# Mutating a nanobody against a bacterial DUF370 domain-containing protein

The nanobody covers a mixed surface on a bacterial DUF370 domain-containing protein: a hydrophobic patch formed by strands and loops, bordered by a helix and by acidic and amide side chains. All structures and binding effects here are computed, and only experiments could confirm them.

Target sequence: MYLHLGQDTVVKLEDIVGIFDIENATISKHTKNYLAEAQRKGRVVNVSSEIPKSFCVCIQNGEVTVYVSQISSVTLKRRSGYIESIANI

Starting nanobody: EVQLVESGGGLVQAGGSLRLFCAASGFTVSDHSMAWLRQAPGKRREWVALIFRVGLTSYAKSVKDRFTISRDNAKNTVSLQMNSLKPEDTAIYFCAKYSSDGDLKIDSWGQGTQVTVSS

The two are predicted to dock like this:
């Protein structure tokens, strides 16, 4: 099953680690480490030219990618069926 | 009171570089996601670069790998390093602050600083 992050970007629900508001200030140490790794490796992907509202942390084949989306985290979580509560990191 | 003051704009040849600065007062820059926006004459204001509250950075496709946003918490400033400038980058550049409310909108911006890239 897939989640559409905007434009041409879709991800597998099973690959999603978490979905966050752009202004989120409270993230786990594990999530902070994933963000730092993605930044260092240039794996921060902006999916749209619209002003961002959320970011989605994914692991695909052991590689961390952060997708930056114009779709709110509330909308993405609703579409994913609350995957974040199951895969909490 | 929240204030954002942009500086560092000017006239530059295509292929050149400029560094923009944004001095913030009335809030701490690290407590918010901060963005650079731009608006060319007759065009809509567009997003250019973002530094997240948590420190991640992201860029519009048109400027990725040429522009770098950074934040200096000691000076309470945000900056934008612009390399390999193109005539299409000509615009007024604005430093902007995200609101923390539920709509995640830009709620404050400065007067802007003009960047003109000649061919």
């Amino acid at each position: 099953m897939y989640l559409h992050l905007g434009q041409d970007t879709v991800v597998k629900l099973e690959d999603i680690v978490g979905i966050f508001d752009i202004e989120n200030a409270t993230i786990s140490k594990h999530t902070k480490n994933y963000l730092a790794e993605a930044q260092r490796k240039g794996r921060v992907v902006n999916v749209s030219s619209e002003i961002p509202k959320s970011f989605c942390v994914c692991i695909q084949n052991g590689e961390v990618t952060v997708y930056v989306s114009q779709i709110s985290s509330v909308t993405l979580k609703r579409r994913s069926g609350y995957i974040e509560s199951i895969a909490n990191i | 009171e929240v204030q954002l003051v942009e500086s560092g704009g000017g006239l530059v040849q295509a292929g050149g570089s400029l560094r923009l600065f944004c001095a913030a007062s009335g809030f701490t820059v690290s407590d918010h996601s901060m963005a650079w926006l731009r608006q060319a004459p007759g065009k809509r204001r567009e997003w250019v670069a973002l530094i997240f509250r948590v420190g991640l950075t992201s860029y519009a496709k048109s400027v990725k790998d040429r522009f770098t946003i950074s934040r200096d918490n000691a000076k309470n400033t945000v900056s934008l390093q612009m390399n390999s400038l193109k005539p299409e980058d000509t615009a007024i550049y604005f430093c902007a602050k995200y609101s923390s409310d539920g709509d995640l909108k830009i709620d404050s911006w400065g007067q802007g600083t003009q960047v003109t890239v000649s061919s």

Residues are numbered sequentially along each chain, not by an antibody scheme. At the start, the binder's CDR2 loop lies across target Ile22, Phe55 and Val68, while CDR1 and CDR3 meet target Glu23. Each variant is built on and compared with the template, the best design so far.

## Variant 1: R53Y/T57K/S99H

R53Y/T57K/S99H is predicted to weaken binding. In CDR2, Tyr53 adds a hydrogen bond to the backbone of target Ala25, but Lys57 loses threonine's side-chain bond to target Gln39. Binder His99 stays peripheral, and its CDR3 neighbours Tyr98 and Leu104 lose contact with target Glu23.

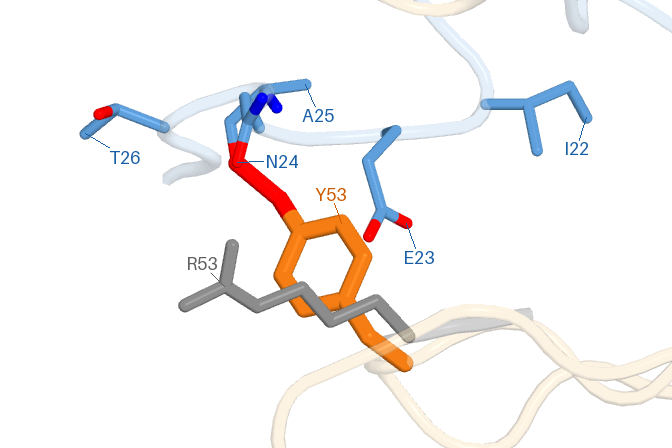
R53Y beside target Ile22, Glu23 and Ala25, with the old side chain gray, the new one orange and target residues blue. In every panel, a dashed line is a polar contact in that particular model; the discussion ignores those that don't recur across predictions.

## Variant 2: H32L/R53I/S58G

Predicted affinity falls with H32L/R53I/S58G. Leu32 in CDR1 cannot make histidine's hydrogen bond to target Glu23, and Gly58 in CDR2 has no side chain to rest on target Val68. Binder Ile53 keeps arginine's partners, so the other two mutations are the likelier causes.

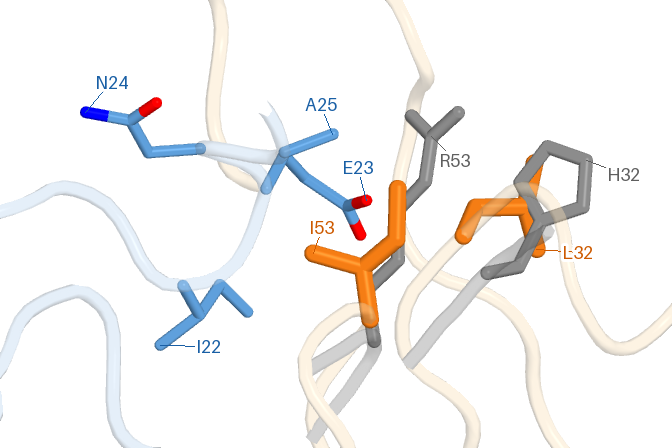
R53I and H32L near target Glu23 and Ala25.

## Variant 3: V54S/L56M/Y98L

V54S/L56M/Y98L is expected to be a much weaker binder. In the template, binder Val54 meets target Ile27, binder Leu56 meets target Val44 and Val66, and binder Tyr98 hydrogen-bonds to the backbone of target Pro52. The variant cannot be placed reliably, so what becomes of these contacts is unknown.

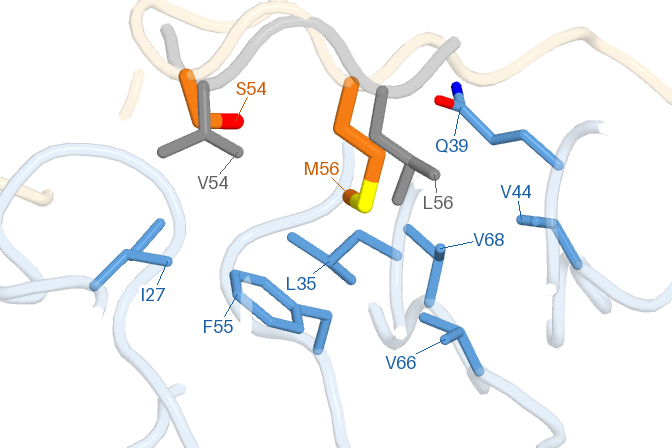
L56M and V54S with target Ile27, Gln39, Val44 and Val66.

## Variant 4: S33K/Y59L/L104Y

S33K/Y59L/L104Y leaves predicted affinity about the same and is not kept. Lys33 in CDR1 trades serine's hydrogen bonds for a salt bridge to target Glu23, which binder Tyr104 also touches, while binder Leu59 stays marginal. The nanobody shifts, and its framework Trp47 leaves target Asn46 and Pro52, so gains and losses may cancel.

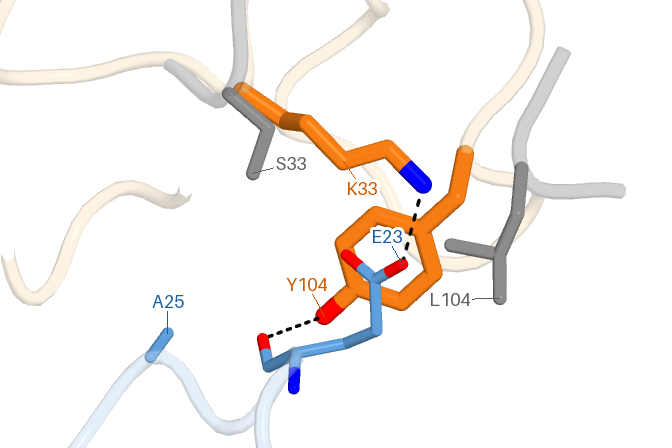
L104Y and S33K near target Glu23 and Ala25, with the old binder laid onto the new pose.

## Variant 5: F52L/Y98F/S100Y

The predicted effect of F52L/Y98F/S100Y is negative. The smaller Leu52 in CDR2 no longer reaches target Val68. In CDR3, Phe98 loses target Ile22 and the hydrogen bond to target Pro52, while Tyr100 only grazes target Asp21.

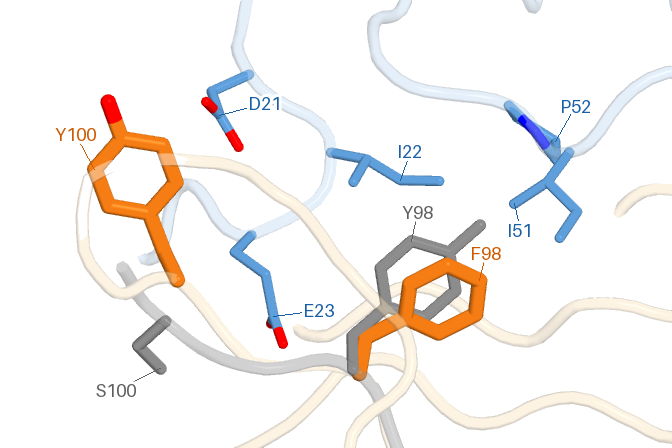
Y98F and S100Y among target Asp21, Ile22, Ile51 and Pro52.

## Variant 6: S33K/Y98V/L104K

S33K/Y98V/L104K is predicted to be roughly neutral, and the template stands. Binder Val98 has no stable partner, but binder Lys104 reaches target Ile51, and the salt bridge from binder Lys33 to target Glu23 reappears. The nanobody settles differently, letting its Arg53 bond to the backbone of target Glu23 and Ala25, which may offset the lost ring.

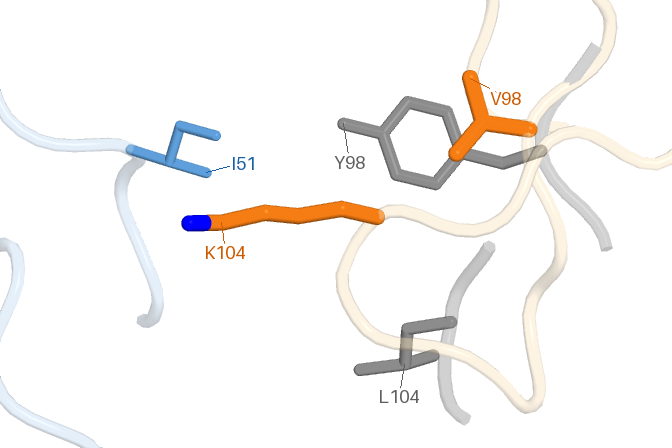
L104K and Y98V near target Ile51, with the old binder superposed on the new pose.

## Variant 7: S33N/S100R/L104I

With S33N/S100R/L104I, predicted affinity decreases sharply. All three template residues lie near target Glu23, with binder Ser33 hydrogen-bonding to it and to the backbone of target Ile22. No dependable complex emerges for the variant, so contacts cannot explain the drop.

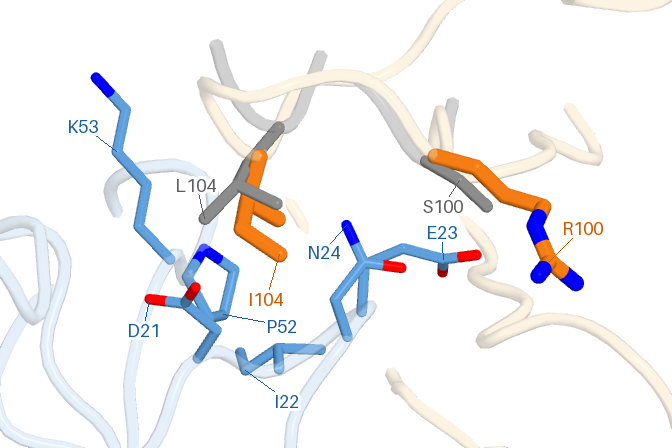
L104I and S100R with target Asp21, Glu23 and Lys53.

## Variant 8: V54A/Y59F/Y98F

V54A/Y59F/Y98F is expected to be a weaker binder. Binder Ala54 largely withdraws from target Ala25 and Ile27, and binder Phe98 lacks the hydroxyl that bonds to target Pro52. New hydrogen bonds to target Asn46, from binder Ser58 and the Phe59 backbone, apparently do not compensate.

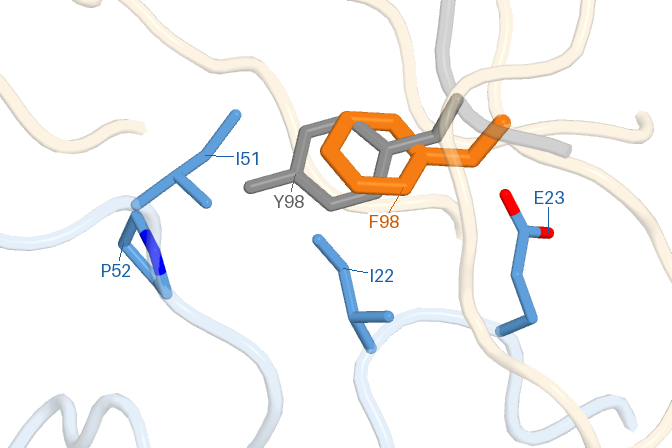
Y98F beside target Ile22, Glu23, Ile51 and Pro52.

## Variant 9: D103S/L104G

D103S/L104G is predicted to strengthen binding and becomes the template. In CDR3, Ser103 removes a negative charge, and Gly104 gives up leucine's close contacts with target Asp21, Glu23 and Lys53. Binder Val54 gains target Leu35. The contacts offer little explanation, though less charge and bulk beside an acidic target loop may help.

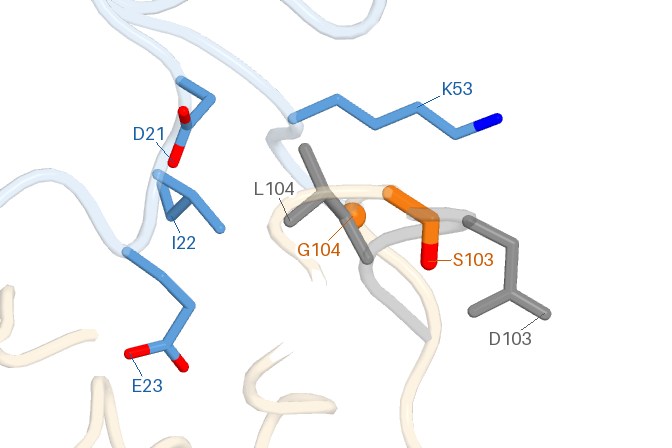
L104G and D103S near target Asp21, Glu23 and Lys53.

## Variant 10: S58Y/Y98F

S58Y/Y98F lowers predicted affinity. Binder Tyr58 hydrogen-bonds to target Asn46 and covers target Pro52 and Val68, but binder Trp47 loses target Asn46, Glu50 and Pro52, suggesting that the two rings compete for this surface. Binder Phe98 also gives up target Glu23 and the bond to target Pro52.

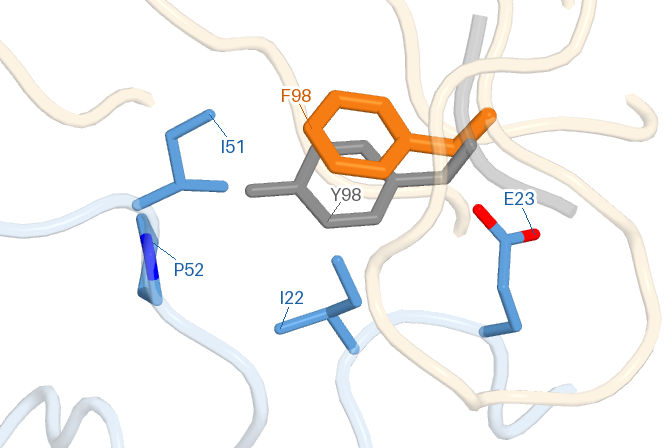
Y98F with target Ile22, Glu23, Ile51 and Pro52.

## Variant 11: H32Y/T57R/S58Y

The predicted effect of H32Y/T57R/S58Y is strongly negative. Binder Arg57 keeps only the backbone bond to target Gln39, and binder Tyr58 leans on target Val44. Binder Tyr32 remains at the fringe of target Glu23, which binder Arg53 releases. These modest changes do not account for so large a loss.

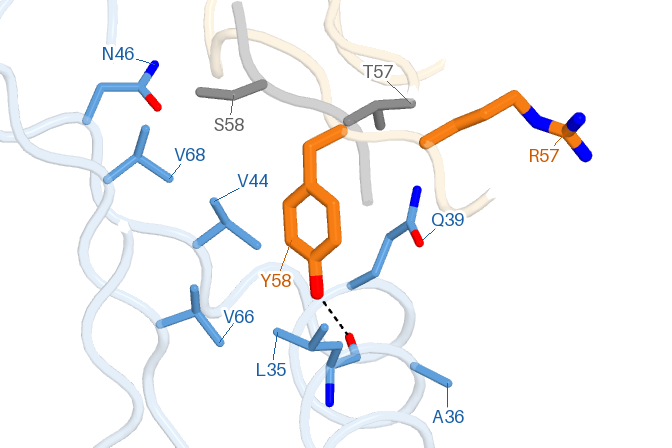
S58Y and T57R near target Gln39, Val44 and Asn46.

## Variant 12: Y98F/S99A

Predicted affinity is essentially unchanged by Y98F/S99A, which is not carried forward. Binder Phe98 holds target Ile22 and Ile51 but loses Glu23 and the Pro52 bond, while binder Ala99 stays peripheral. Binder Val54 and Leu56 gain target Phe55. The tyrosine hydroxyl seems dispensable here.

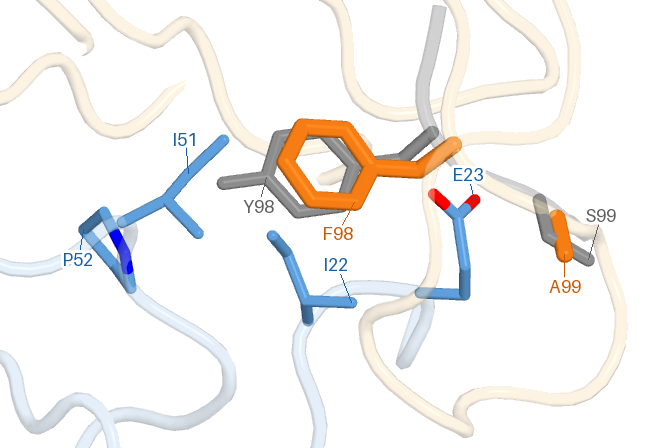
Y98F and S99A beside target Ile22, Glu23 and Ile51.

## Variant 13: H32N/R53Y/L56M

H32N/R53Y/L56M is predicted to weaken binding. Binder Tyr53 adds target Ile22, Ile27 and a bond to the Ala25 backbone, while binder Asn32 hardly engages. Binder Met56 reaches target Leu35 as binder Val54 leaves it, and binder Tyr98 loses target Glu23. These mixed changes point to no clear cause.

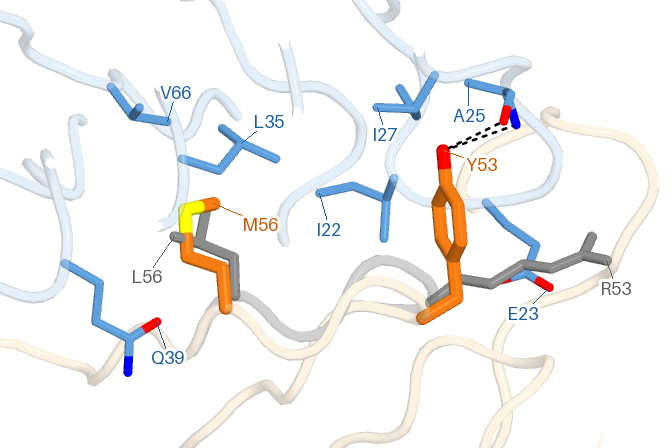
R53Y and L56M among target Ala25, Ile27, Leu35 and Gln39.

## Variant 14: F52A/T57R/S100G

Predicted affinity rises with F52A/T57R/S100G, and all three mutations join the template. Binder Ala52 surrenders the ring's contacts with target Phe55 and Val68, but binder Val54 and Leu56 close onto that phenylalanine. Binder Arg57 lies along target Gln39, keeping its backbone bond. The backbone of binder Gly100 now bonds to target Glu23, perhaps because glycine lets CDR3 bend closer. No single mutation can be credited.

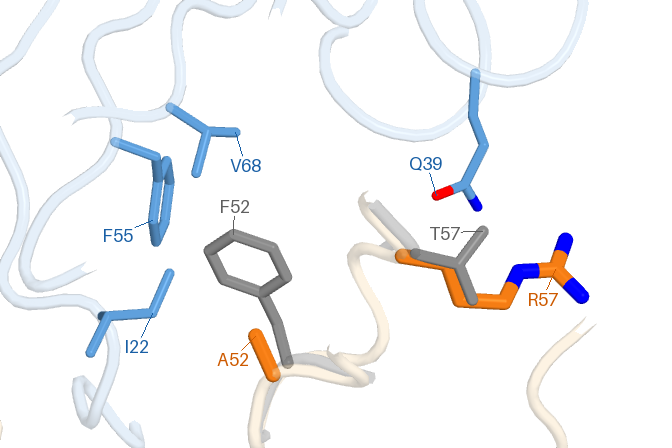
T57R and F52A with target Ile22, Gln39, Phe55 and Val68.

## Variant 15: S33F/L50Y/A52L

S33F/L50Y/A52L is expected to be a far weaker binder. Binder Phe33 cannot make serine's bond to the backbone of target Ile22, and both it and binder Tyr50 press against target Pro52. Binder Leu52 reaches target Phe55 as binder Val54 and Leu56 lose it. Three larger side chains may crowd the centre, despite new bonds to target Asn46.

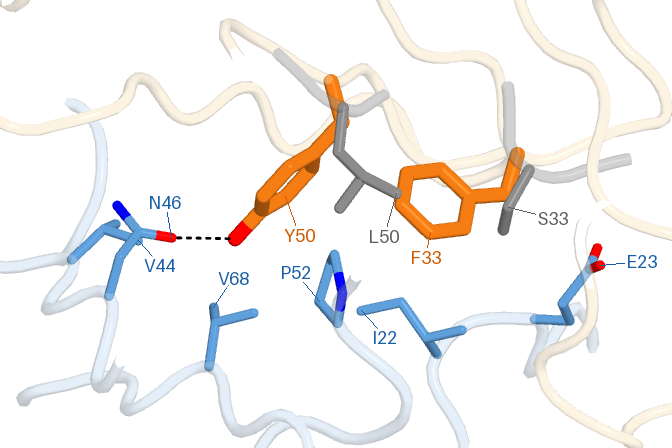
L50Y and S33F near target Ile22, Asn46 and Pro52.

## Variant 16: R53W/V54Y

R53W/V54Y has a negative predicted effect. Binder Trp53 and Tyr54 bond to the backbone of target Asn24 and Ile22, respectively, and both touch target Ile27. However, both leave target Ala25, and binder Leu56 loses target Val66. The paired rings may seat CDR2 less well.

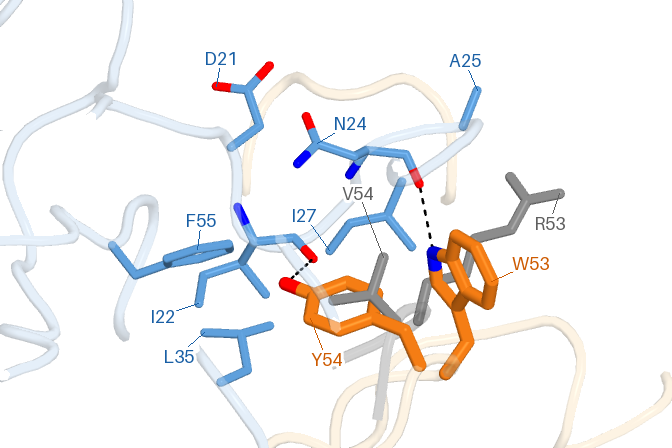
V54Y and R53W among target Ile22, Asn24, Ile27 and Phe55.

## Variant 17: A52F/S58Y

Predicted affinity decreases with A52F/S58Y. Binder Phe52 regains target Ile22, Phe55 and Val68, while binder Tyr58 spreads over target Val44, Pro52 and Val68 and bonds to Asn46. In exchange, binder Trp47, Leu50 and Leu56 lose target Asn46, Ile22 and Phe55, respectively, which may outweigh the gains.

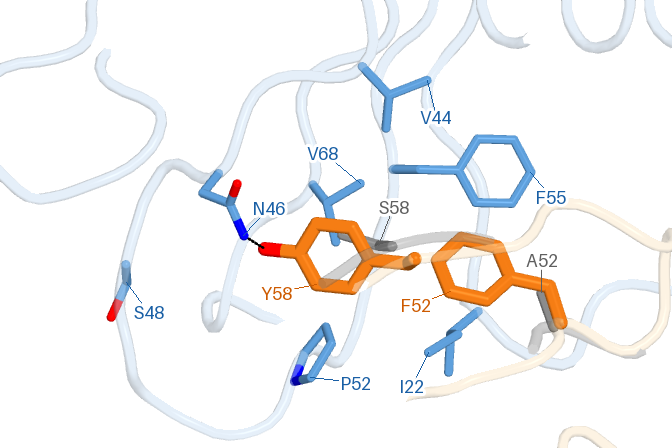
S58Y and A52F beside target Ile22, Asn46, Phe55 and Val68.

## Variant 18: A52G/G55A/S99Y

A52G/G55A/S99Y is predicted to weaken binding. Binder Gly52 and Tyr99 remain marginal, while the backbones of binder Ala55 and Asp101 gain bonds to target Gln39 and Glu23, respectively. The contacts leave the decline unexplained.

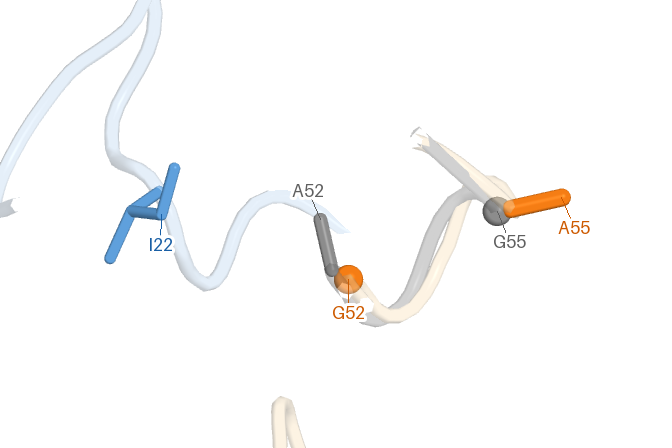
G55A and A52G with target Ile22.

## Variant 19: A52F/S58Y/Y98F

Predicted affinity increases with A52F/S58Y/Y98F, which becomes the template. Binder Phe52 and Tyr58 share target Pro52 and Val68, and binder Tyr59 and Lys61 engage target Asn46 as binder Trp47 leaves it. Binder Phe98 keeps target Ile22, Glu23 and Ile51 without the Pro52 bond.

Only Y98F separates this from variant 17, so it is favourable in this setting, although no earlier variant containing it improves on its template. Releasing the hydrogen bond may let the rings at binder positions 52 and 58 settle together around target Pro52.

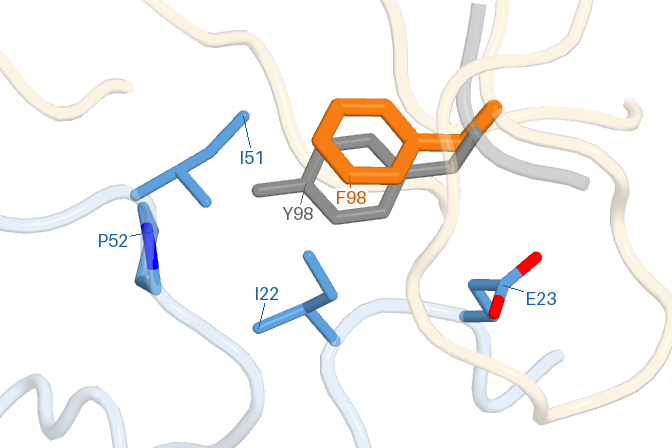
Y98F among target Ile22, Glu23, Ile51 and Pro52.

## The final design: T57R/S58Y/Y98F/S100G/D103S/L104G

Variant 19 is the best design overall, with a confidently modelled interface and a predicted affinity far above that of the start. It accumulates the mutations of variants 9, 14 and 19, with binder position 52 returning to phenylalanine.

Final nanobody: EVQLVESGGGLVQAGGSLRLFCAASGFTVSDHSMAWLRQAPGKRREWVALIFRVGLRYYAKSVKDRFTISRDNAKNTVSLQMNSLKPEDTAIYFCAKFSGDGSGKIDSWGQGTQVTVSS

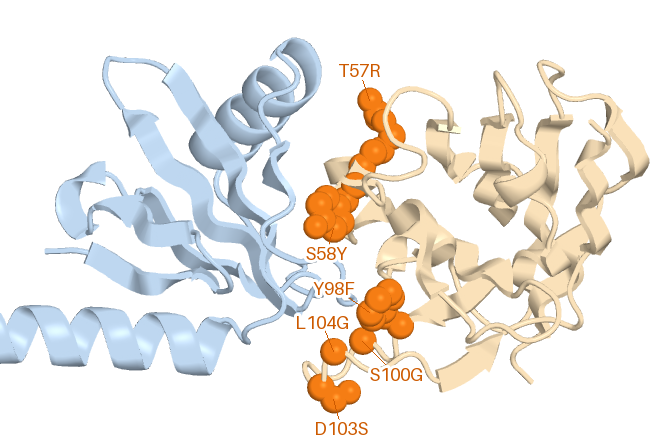
The whole final complex, with the target pale blue, the binder pale orange and side chains that differ from the start as orange spheres.

## What this target wants from a binder

The predictions favor aromatic cover over target Ile22, Ile51, Pro52, Phe55 and Val68, supplied by binder Phe52, Tyr58 and Phe98. These appear to work as a set, since Tyr58 with only one of the two phenylalanines lowers predicted affinity wherever it is tried. Binder Trp47, Leu50, Val54 and Leu56 complete the hydrophobic face.

Near target Glu23, the models favor a CDR3 rich in glycine and serine. In the final complex, binder Ser99 and the backbone from Gly100 to Gly104 hydrogen-bond to this acidic residue, whereas variants offering it a lysine salt bridge bring no net gain. The small, polar binder Ser33 suits the backbone of target Ile22. At the rim, binder Arg57 and Tyr59 hold target Gln39 and Asn46 through backbone bonds.

The predictions argue against enlarging binder positions 33, 50 and 52 together. Variants that replace binder Arg53, Val54 or Leu56 also fare worse, though always with other mutations present. Added contacts alone are a poor guide here, because a larger side chain often takes its surface from a neighbour.